# Nanobody substitutions against the transcriptional antiterminator Rof

The target was the transcriptional antiterminator Rof from Xanthomonadales.

Target sequence: MPAMPDTPVPYVPINCEFHDVLEATATRRATVVIRFLDDAGLPQQRDTRIVTLSARDGIEYAELATGERVRLDRLLDVDGTALADFATPE

Starting nanobody, numbered sequentially along the chain: EVQLVESGGGLVQPGRSLTLSCAASGFTGPIILIGWYRQAPGKQRELVAAIHGGILIYADSVKGRFTISRDNAKNSIYLQMNSLRPEDTALYYCAAITSSNPNYLYWGQGTQVTVSS

In silico complex, binder last:
């Protein structure tokens, strides 16, 4: 049986290729269409900029110029690039 | 025609378990999110658990007690609810987002879960 790291992970991080898209978008300071799930889990759309990516208690966030802070695992797509495009299809 | 059909709701005692099922049909494109929402009387509808881009998402209130799973061959998802509490009482909805209409959340009709002694 394989030995797994015994590190507690409070949440599953997103695919690193999608994470790179977020970093590039923030670095460019581009105003883009961002779709995400709000605190109630309902889809929202903004035409805004990612100010920065942050982490708190092991959870990563995108801080939007609207003042909203969105968990990275609640992002649906950024600038037409979907988080789901980086999942392995089954 | 897009359909999401829930089943498995019922009346159960606190501390018991229940499994909800949702059969999805009629979608013409890839489903990018599928999961469970719930609405208790007088409260807002809230996300319970979802599968999004291969990532499992849970509300903090159910983490460790509820498990979402998917059977792609049956085009179905399930919610295993363990250690049920009276505050889990709600109408549970299956819901989905497609890649072709990513701002629209398709809803089922709901299945009632009542946790009471």
């Amino acid at each position: 049986m394989p030995a797994m790291p015994d590190t507690p992970v409070p949440y599953v991080p997103i695919n690193c290729e999608f994470h790179d898209v977020l970093e590039a978008t923030a670095t460019r300071r581009a105003t883009v269409v961002i779709r995400f799930l709000d605190d109630a889990g309902l889809p929202q759309q903004r035409d805004t900029r990612i100010v920065t990516l942050s982490a708190r208690d092991g959870i990563e966030y995108a801080e939007l110029a609207t003042g909203e802070r969105v968990r990275l695992d609640r992002l649906l797509d950024v600038d037409g690039t979907a988080l789901a495009d980086f999942a392995t299809p089954e | 025609e897009v359909q999401l059909v829930e089943s498995g709701g019922g009346l159960v005692q606190p501390g018991r378990s229940l499994t909800l099922s949702c059969a999805a049909s009629g979608f013409t494109g890839p489903i990018i999110l599928i999961g469970w929402y719930r609405q208790a009387p007088g409260k807002q509808r809230e996300l319970v658990a979802a599968i999004h881009g291969g990532i499992l998402i849970y509300a903090d209130s159910v983490k460790g007690r509820f498990t979402i799973s998917r059977d792609n061959a049956k085009n179905s998802i399930y919610l295993q609810m363990n250690s049920l509490r009276p505050e889990d009482t709600a109408l549970y909805y299956c819901a989905a987002i497609t890649s072709s209409n990513p701002n629209y959340l398709y809803w089922g009709q709901g299945t009632q879960v009542t946790v009471s002694s």

All structures and effects on binding described here came from computational prediction, not from experiments.

## 1. I32Y

The CDR1 substitution I32Y was predicted to be harmless but no real help. Ile32 had rested against target Ala84, and the larger tyrosine reached Ala82 as well. Meanwhile, the nanobody's framework Trp107 lost its contact with target Leu42, which may have offset the gain. The starting sequence remained the working design.

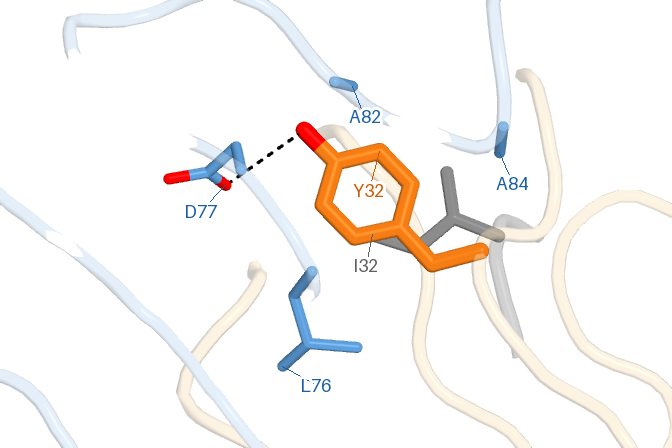
I32Y near target Leu76, Asp77, Ala82 and Ala84, with the old side chain gray, the new one orange and target residues blue. Each close-up shows one of several predicted models, with close polar atoms joined by dashes; the text counts only contacts that most of the models share.

## 2. H52V and I57W

Combining H52V and I57W in CDR2 gave a far poorer predicted binder. His52 had hydrogen-bonded to the backbone of target Leu75 while lying against Leu76 and Leu83, and Ile57 had touched target Arg74. The variant could not be placed reliably. Valine cannot supply that side-chain hydrogen bond, and tryptophan may have been too bulky, but their effects were not separated.

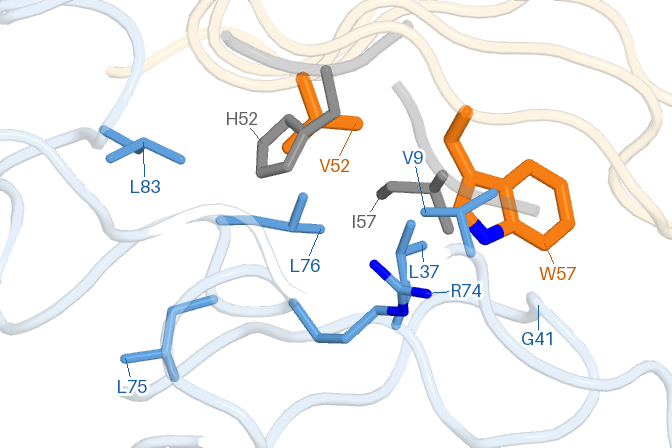
H52V and I57W, with target residues including Arg74, Leu75, Leu76 and Leu83.

## 3. G53N and G54E

With G53N and G54E, the modelled interaction got weaker. In CDR2, Gly53 had only grazed target Leu83, Ala84 and Ala87, and Gly54 had just reached Ala87. No dependable binding geometry emerged for the variant. Polar side chains may have suited this nonpolar patch poorly, or the loop may have needed a glycine's flexibility.

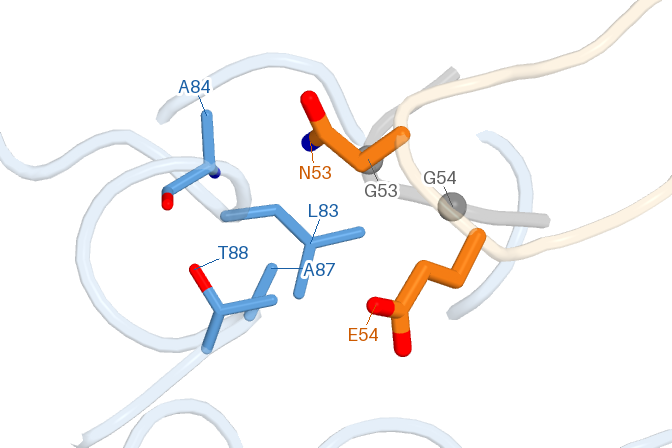
G53N and G54E beside target Leu83, Ala84, Ala87 and Thr88.

## 4. L33F

L33F was predicted to be very harmful. Leu33 in CDR1 had met target Leu37 in a simple aliphatic contact, and with phenylalanine the nanobody's placement became uncertain. Both side chains are hydrophobic, so the size or flat shape of the ring was the likelier problem.

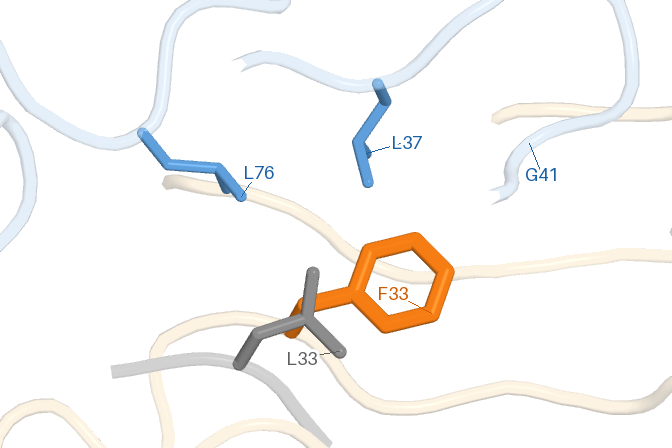
L33F alongside target Leu37, Gly41 and Leu76.

## 5. I32Y and I57L

Together, I32Y and I57L made a better predicted binder, which became the working design. Tyr32 again covered target Ala82 as well as Ala84. Leu57 lay against target Asp73, whereas isoleucine had touched Arg74, and Ile97 in CDR3 gained a contact with target Leu76.

Since I32Y alone had made little difference, the benefit presumably came from I57L or from the pairing. Leucine branches farther from the backbone than isoleucine, which may have let CDR2 settle more comfortably.

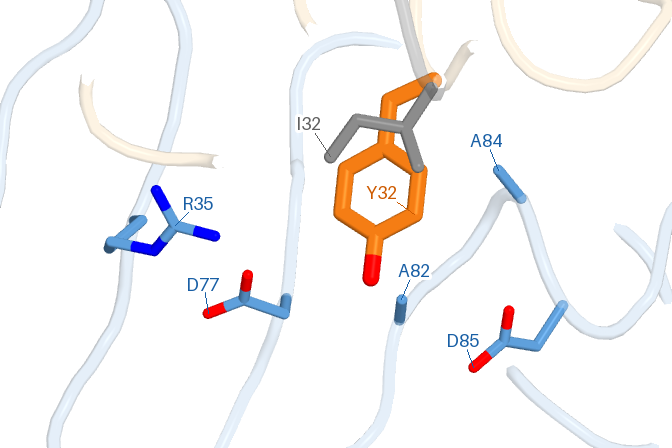
I32Y with target Arg35, Asp77, Ala82, Ala84 and Asp85.

## 6. H52E and G53D

The modelled interaction got much weaker with H52E and G53D, and no trustworthy arrangement of the complex was found. The pair replaced the histidine bonded to the backbone of target Leu75 and the glycine skimming target Leu83, Ala84 and Ala87. Carboxylates are costly to bury beside leucines and cannot donate a hydrogen bond to a backbone carbonyl, so either substitution could have contributed.

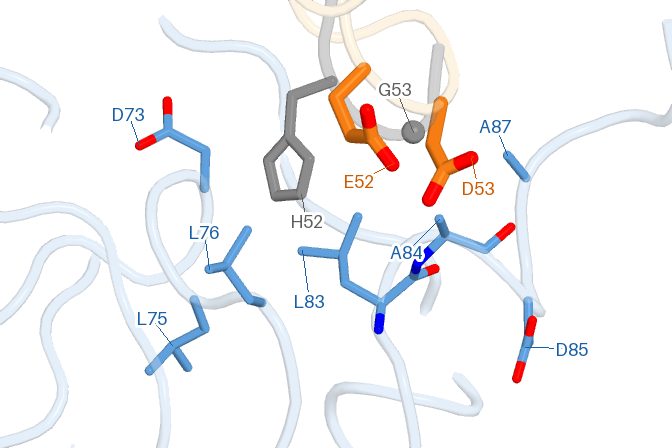
H52E and G53D laid onto the earlier design's pose, near target Asp73, Leu75, Leu76, Leu83 and Asp85.

## 7. Y32F

Y32F produced a poorer predicted binder. Phenylalanine touched target Ala82 and Ala84 just as tyrosine had, so the contacts did not explain the loss. The only chemical difference was the hydroxyl, which suggested some value in a polar tip on this ring.

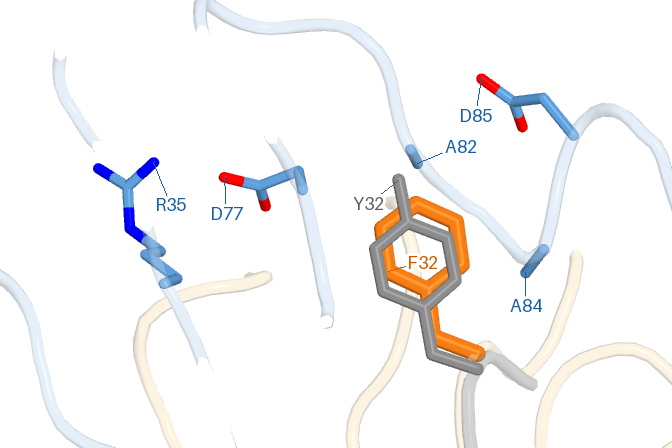
Y32F among target Arg35, Asp77, Ala82, Ala84 and Asp85.

## 8. Y32V and N103D

Pairing Y32V with N103D left the modelled interaction about as strong as before. The shorter Val32 kept target Ala84 but no longer reached Ala82. In CDR3, Asp103 formed a salt bridge with target Arg35 in place of asparagine's hydrogen bond. A loss at one site may have balanced a gain at the other, or both may have mattered little. Neither substitution was kept.

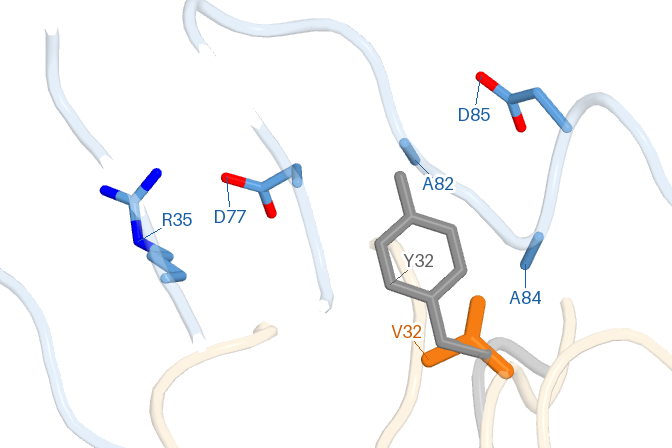
Y32V with target Arg35, Asp77, Ala82, Ala84 and Asp85.

## 9. L57H

L57H was predicted to be harmful. Histidine leaned on target Arg74 instead of Asp73, and the nanobody's nearby Ile55 lost contact with target Ile14. Isoleucine at position 57 had also faced Arg74, so leucine's advantage may have lain in a shape that fitted beside Asp73 and supported the rest of the loop.

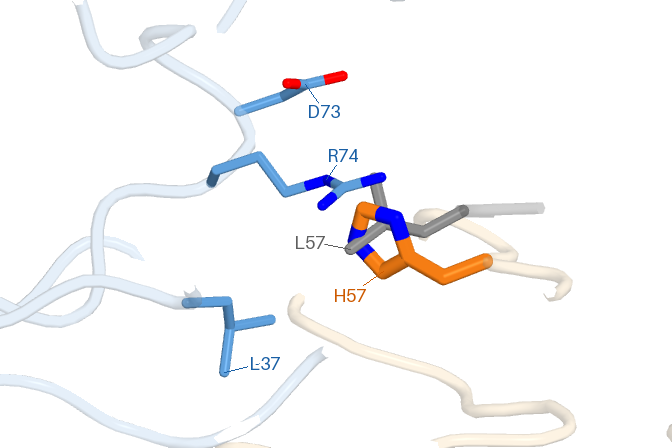
L57H next to target Leu37, Asp73 and Arg74.

## 10. Y32V and H52Y

The design carrying Y32V and H52Y was a poorer predicted binder. Val32 had no consistent contact with the target. Tyr52 hydrogen-bonded to the backbone of target Leu76 instead of Leu75, and touched Leu76 and Ala84 instead of Leu76 and Leu83.

The nanobody also shifted, separating its Ile55 from target Ile14 and Asp73, and its Leu57 from Asp73. The longer side chain at position 52 may have displaced CDR2, although it was not tested alone.

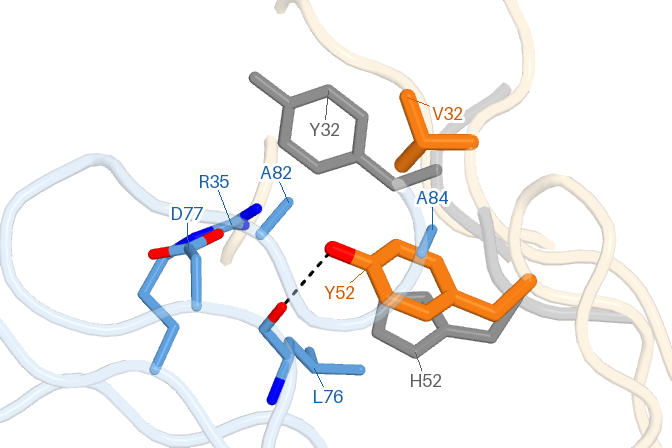
H52Y and Y32V, with the old binder laid onto the new pose, near target Leu76, Asp77, Ala82 and Ala84.

## 11. H52L and G53A

H52L with G53A weakened the modelled interaction. Leu52 still touched target Leu76 but lacked histidine's bond to the Leu75 backbone and its contact with Leu83. Ala53 pressed against target Leu83 and Ala84, which glycine had only brushed. Farther along CDR2, Ile55 lost target Ile14, and both Ile55 and Leu57 lost target Asp73. The added methyl contact apparently could not make up for those losses.

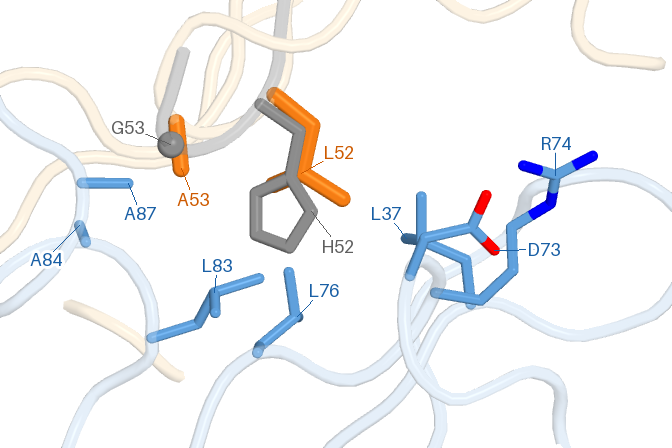
H52L and G53A with target Asp73, Leu76, Leu83, Ala84 and Ala87.

## 12. L33D and I55N

L33D and I55N together were predicted to be severely harmful. Leu33 had contacted target Leu37, and Ile55 had lain against target Ile14 and Asp73. The variant's position was too uncertain to assign new contacts. Both substitutions put polar groups where aliphatic side chains had met, which probably cost hydrophobic burial, though the share of each was unknown.

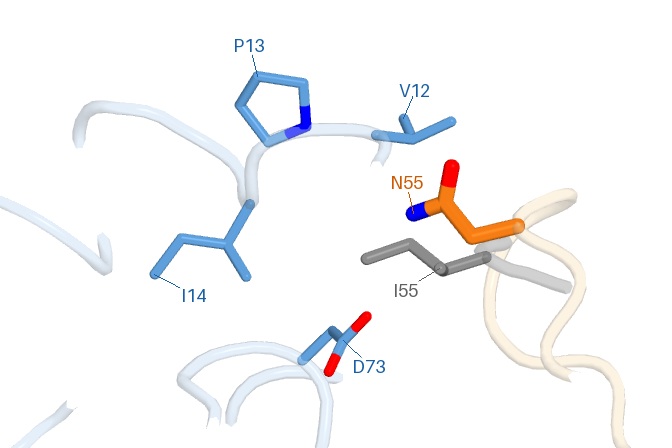
I55N laid onto the earlier design's pose, beside target Val12, Pro13, Ile14 and Asp73.

## 13. H52N and G53F

A much poorer predicted binder resulted from H52N and G53F, with no convincing placement on the target. Asparagine can donate a hydrogen bond, but it may not have matched histidine's reach to the target Leu75 backbone or its fit against Leu76 and Leu83. Phenylalanine may also have crowded the spot where Gly53 approached the target's short helix at Leu83 and Ala84.

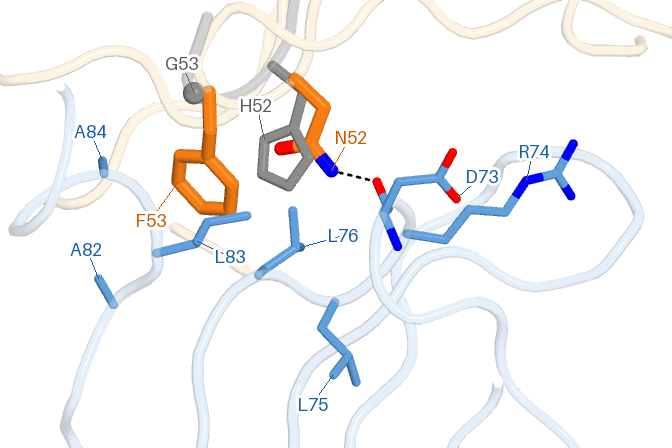
H52N and G53F near target Asp73, Leu75, Leu76, Leu83 and Ala84.

## 14. G54F and P102L

The modelled interaction got much stronger with G54F and P102L, and both joined Tyr32 and Leu57 in the working design. Phe54 lay against target Ala87 and Thr88, where glycine had hardly reached Ala87. In CDR3, Pro102 had made a backbone hydrogen bond to target Arg35, whereas Leu102 packed against Arg35 and Asp77.

Elsewhere, the nanobody's Tyr32 reached target Asp85, and its His52 gained a bond to the target Asp73 backbone and a contact with Arg74. Added nonpolar surface on both loops may have seated the whole interface better, but neither substitution could be credited alone.

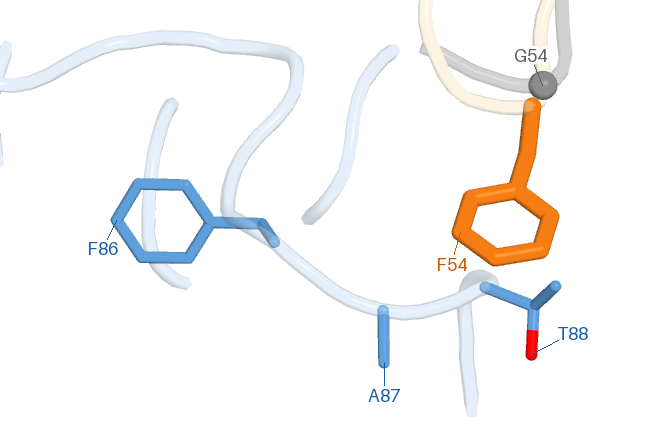
G54F beside target Phe86, Ala87 and Thr88.

## 15. F54R

F54R was predicted to be highly harmful. Arginine hydrogen-bonded to the backbone of target Ala87 and touched Ala87 and Pro89, leaving Thr88, while framework Lys63 gained a contact with target Val9. However, Tyr32 lost target Asp85, and His52 lost its bond to the target Asp73 backbone and its contact with Arg74. This single substitution suggested that the phenyl ring supported contacts beyond its own, in a way a flexible, charged chain could not.

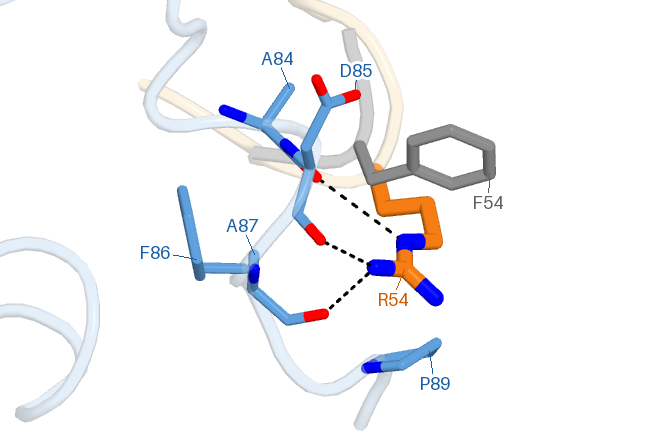
F54R, with the old binder laid onto the new pose, near target Asp85, Phe86, Ala87 and Pro89.

## 16. F54W and I97W

Introducing F54W and I97W made the nanobody a far poorer predicted binder. Trp54 touched target Ala87 and Pro89 rather than Ala87 and Thr88, and Trp97 met target Pro43 where isoleucine had met Leu76.

The binding geometry moved as well. Tyr32 left target Ala82, Ala84 and Asp85 for Leu76 and a hydrogen bond to Asp77, and Ile55 picked up target Ala87. One or both tryptophans were probably too large for the previous arrangement.

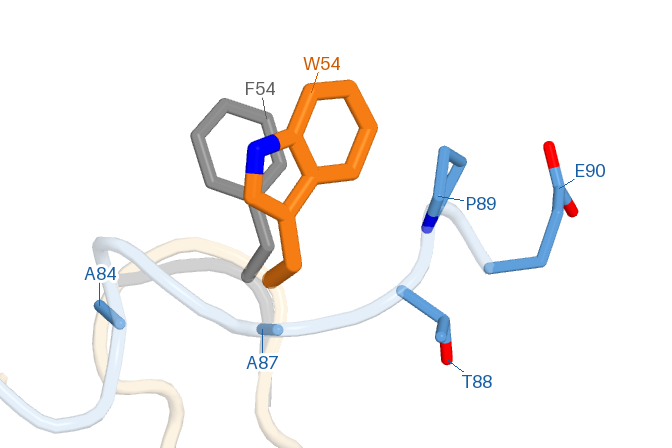
F54W, with the old binder laid onto the new pose, beside target Ala84, Ala87, Thr88 and Pro89.

## 17. N103L

N103L was predicted to be helpful and was carried into the working design. Asn103 had hydrogen-bonded to target Arg35 and Gln45. Leucine gave up those bonds but spread across Arg35, Pro43, Gln44 and Gln45, although the nanobody's Leu33 lost contact with target Leu37.

Arginine and glutamine carry nonpolar methylene groups beneath their polar ends. Covering these and the proline ring may have been worth more than hydrogen bonds that compete with water.

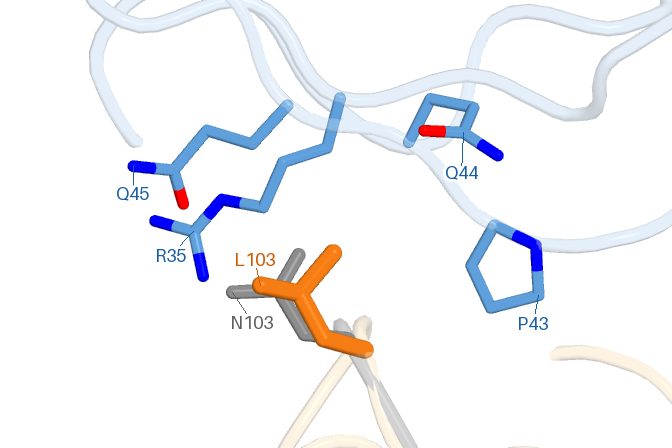
N103L with target Arg35, Pro43, Gln44 and Gln45.

## 18. Y32I

Restoring isoleucine through Y32I weakened the modelled interaction. Tyr32 had covered target Ala82, Ala84 and Asp85 and hydrogen-bonded to Asp85, while isoleucine reached only Ala84. The two residues had been about equivalent in the first design, where tyrosine made no bond to Asp85. Its value therefore seemed to depend on how the rest of the interface positioned it.

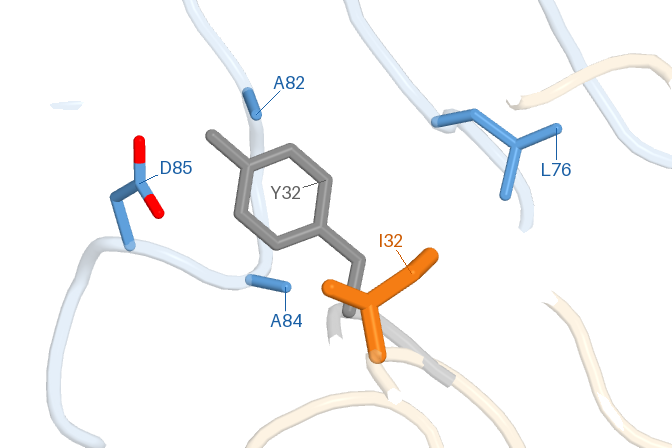
Y32I near target Leu76, Ala82, Ala84 and Asp85.

## 19. H52L and L103N

H52L combined with L103N was predicted to be very harmful. Leu52 retained only target Leu83, losing Leu76 and the bonds to the Asp73 and Leu75 backbones. Asn103 again hydrogen-bonded to target Arg35 and Gln45, without leucine's broad coverage.

As the nanobody shifted, Tyr32 traded target Asp85 for contact with Leu76 and bonds to the Leu76 and Leu83 backbones, and Ile97 lost target Leu76. L103N undid a predicted gain, and the size of the drop suggested that losing histidine added to the damage.

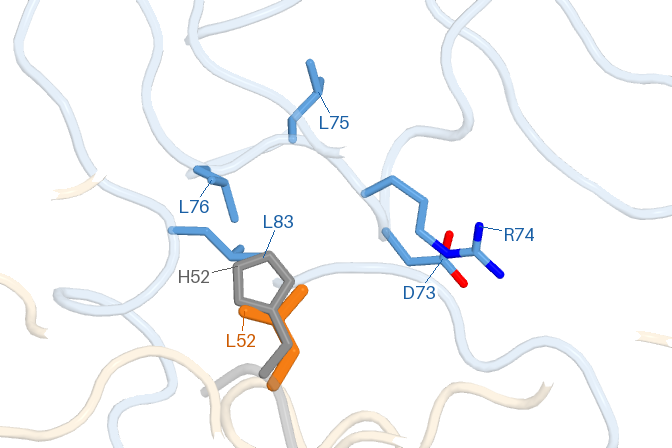
H52L among target Asp73, Arg74, Leu75, Leu76 and Leu83.

## The best design and what Rof wants from a binder

Design 17 ranked best, carrying I32Y, G54F, I57L, P102L and N103L. It was a far better predicted binder than the start, and its interface was modelled with confidence.

Final sequence: EVQLVESGGGLVQPGRSLTLSCAASGFTGPIYLIGWYRQAPGKQRELVAAIHGFILLYADSVKGRFTISRDNAKNSIYLQMNSLRPEDTALYYCAAITSSNLLYLYWGQGTQVTVSS

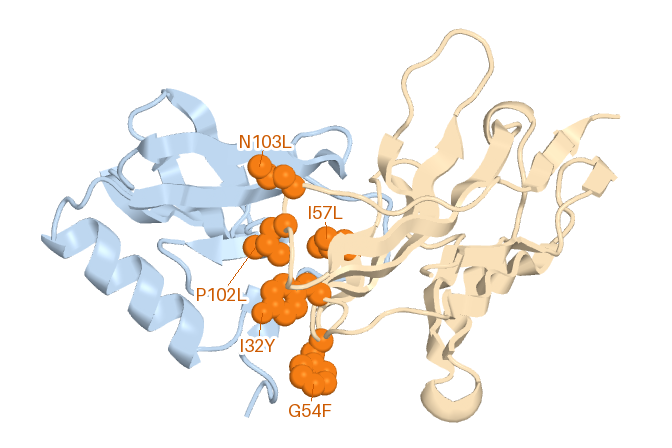
The whole final complex, with the target pale blue, the nanobody pale orange and side chains that differ from the start as orange spheres.

The predictions favored a largely hydrophobic surface around a few well-placed hydrogen bonds. In CDR2, that meant His52, which bonded to the target Asp73 and Leu75 backbones while resting on Leu76 and Leu83, followed by a small Gly53. Every design replacing either fared worse, although none changed them singly. Around them, the preferred residues were Phe54 against target Ala87, Ile55 against target Ile14, Asp73 and Leu83, and Leu57 against target Asp73.

In CDR1, the predictions favored Tyr32, with its ring over target Ala82 and Ala84 and its hydroxyl able to reach Asp85. In CDR3, they favored aliphatic side chains: Ile97 and Leu102 at target Leu76, and Leu103 across target Arg35 and the Pro43 to Gln45 strand. Unvaried contacts supported these, including hydrogen bonds from framework Tyr37 and Leu47 to the target Gly41 and Ala40 backbones, respectively.

The predictions argued against arginine at binder position 54, histidine at 57 and phenylalanine at 33. On the less direct evidence of paired substitutions, they also disfavored acidic residues at 52 to 54, polar replacements at 33 and 55, and tryptophan at 54, 57 or 97. Nonpolar side chains of the right size were often preferred, even beside charged target residues, provided the hydrogen bonds from His52 and Tyr32 were preserved.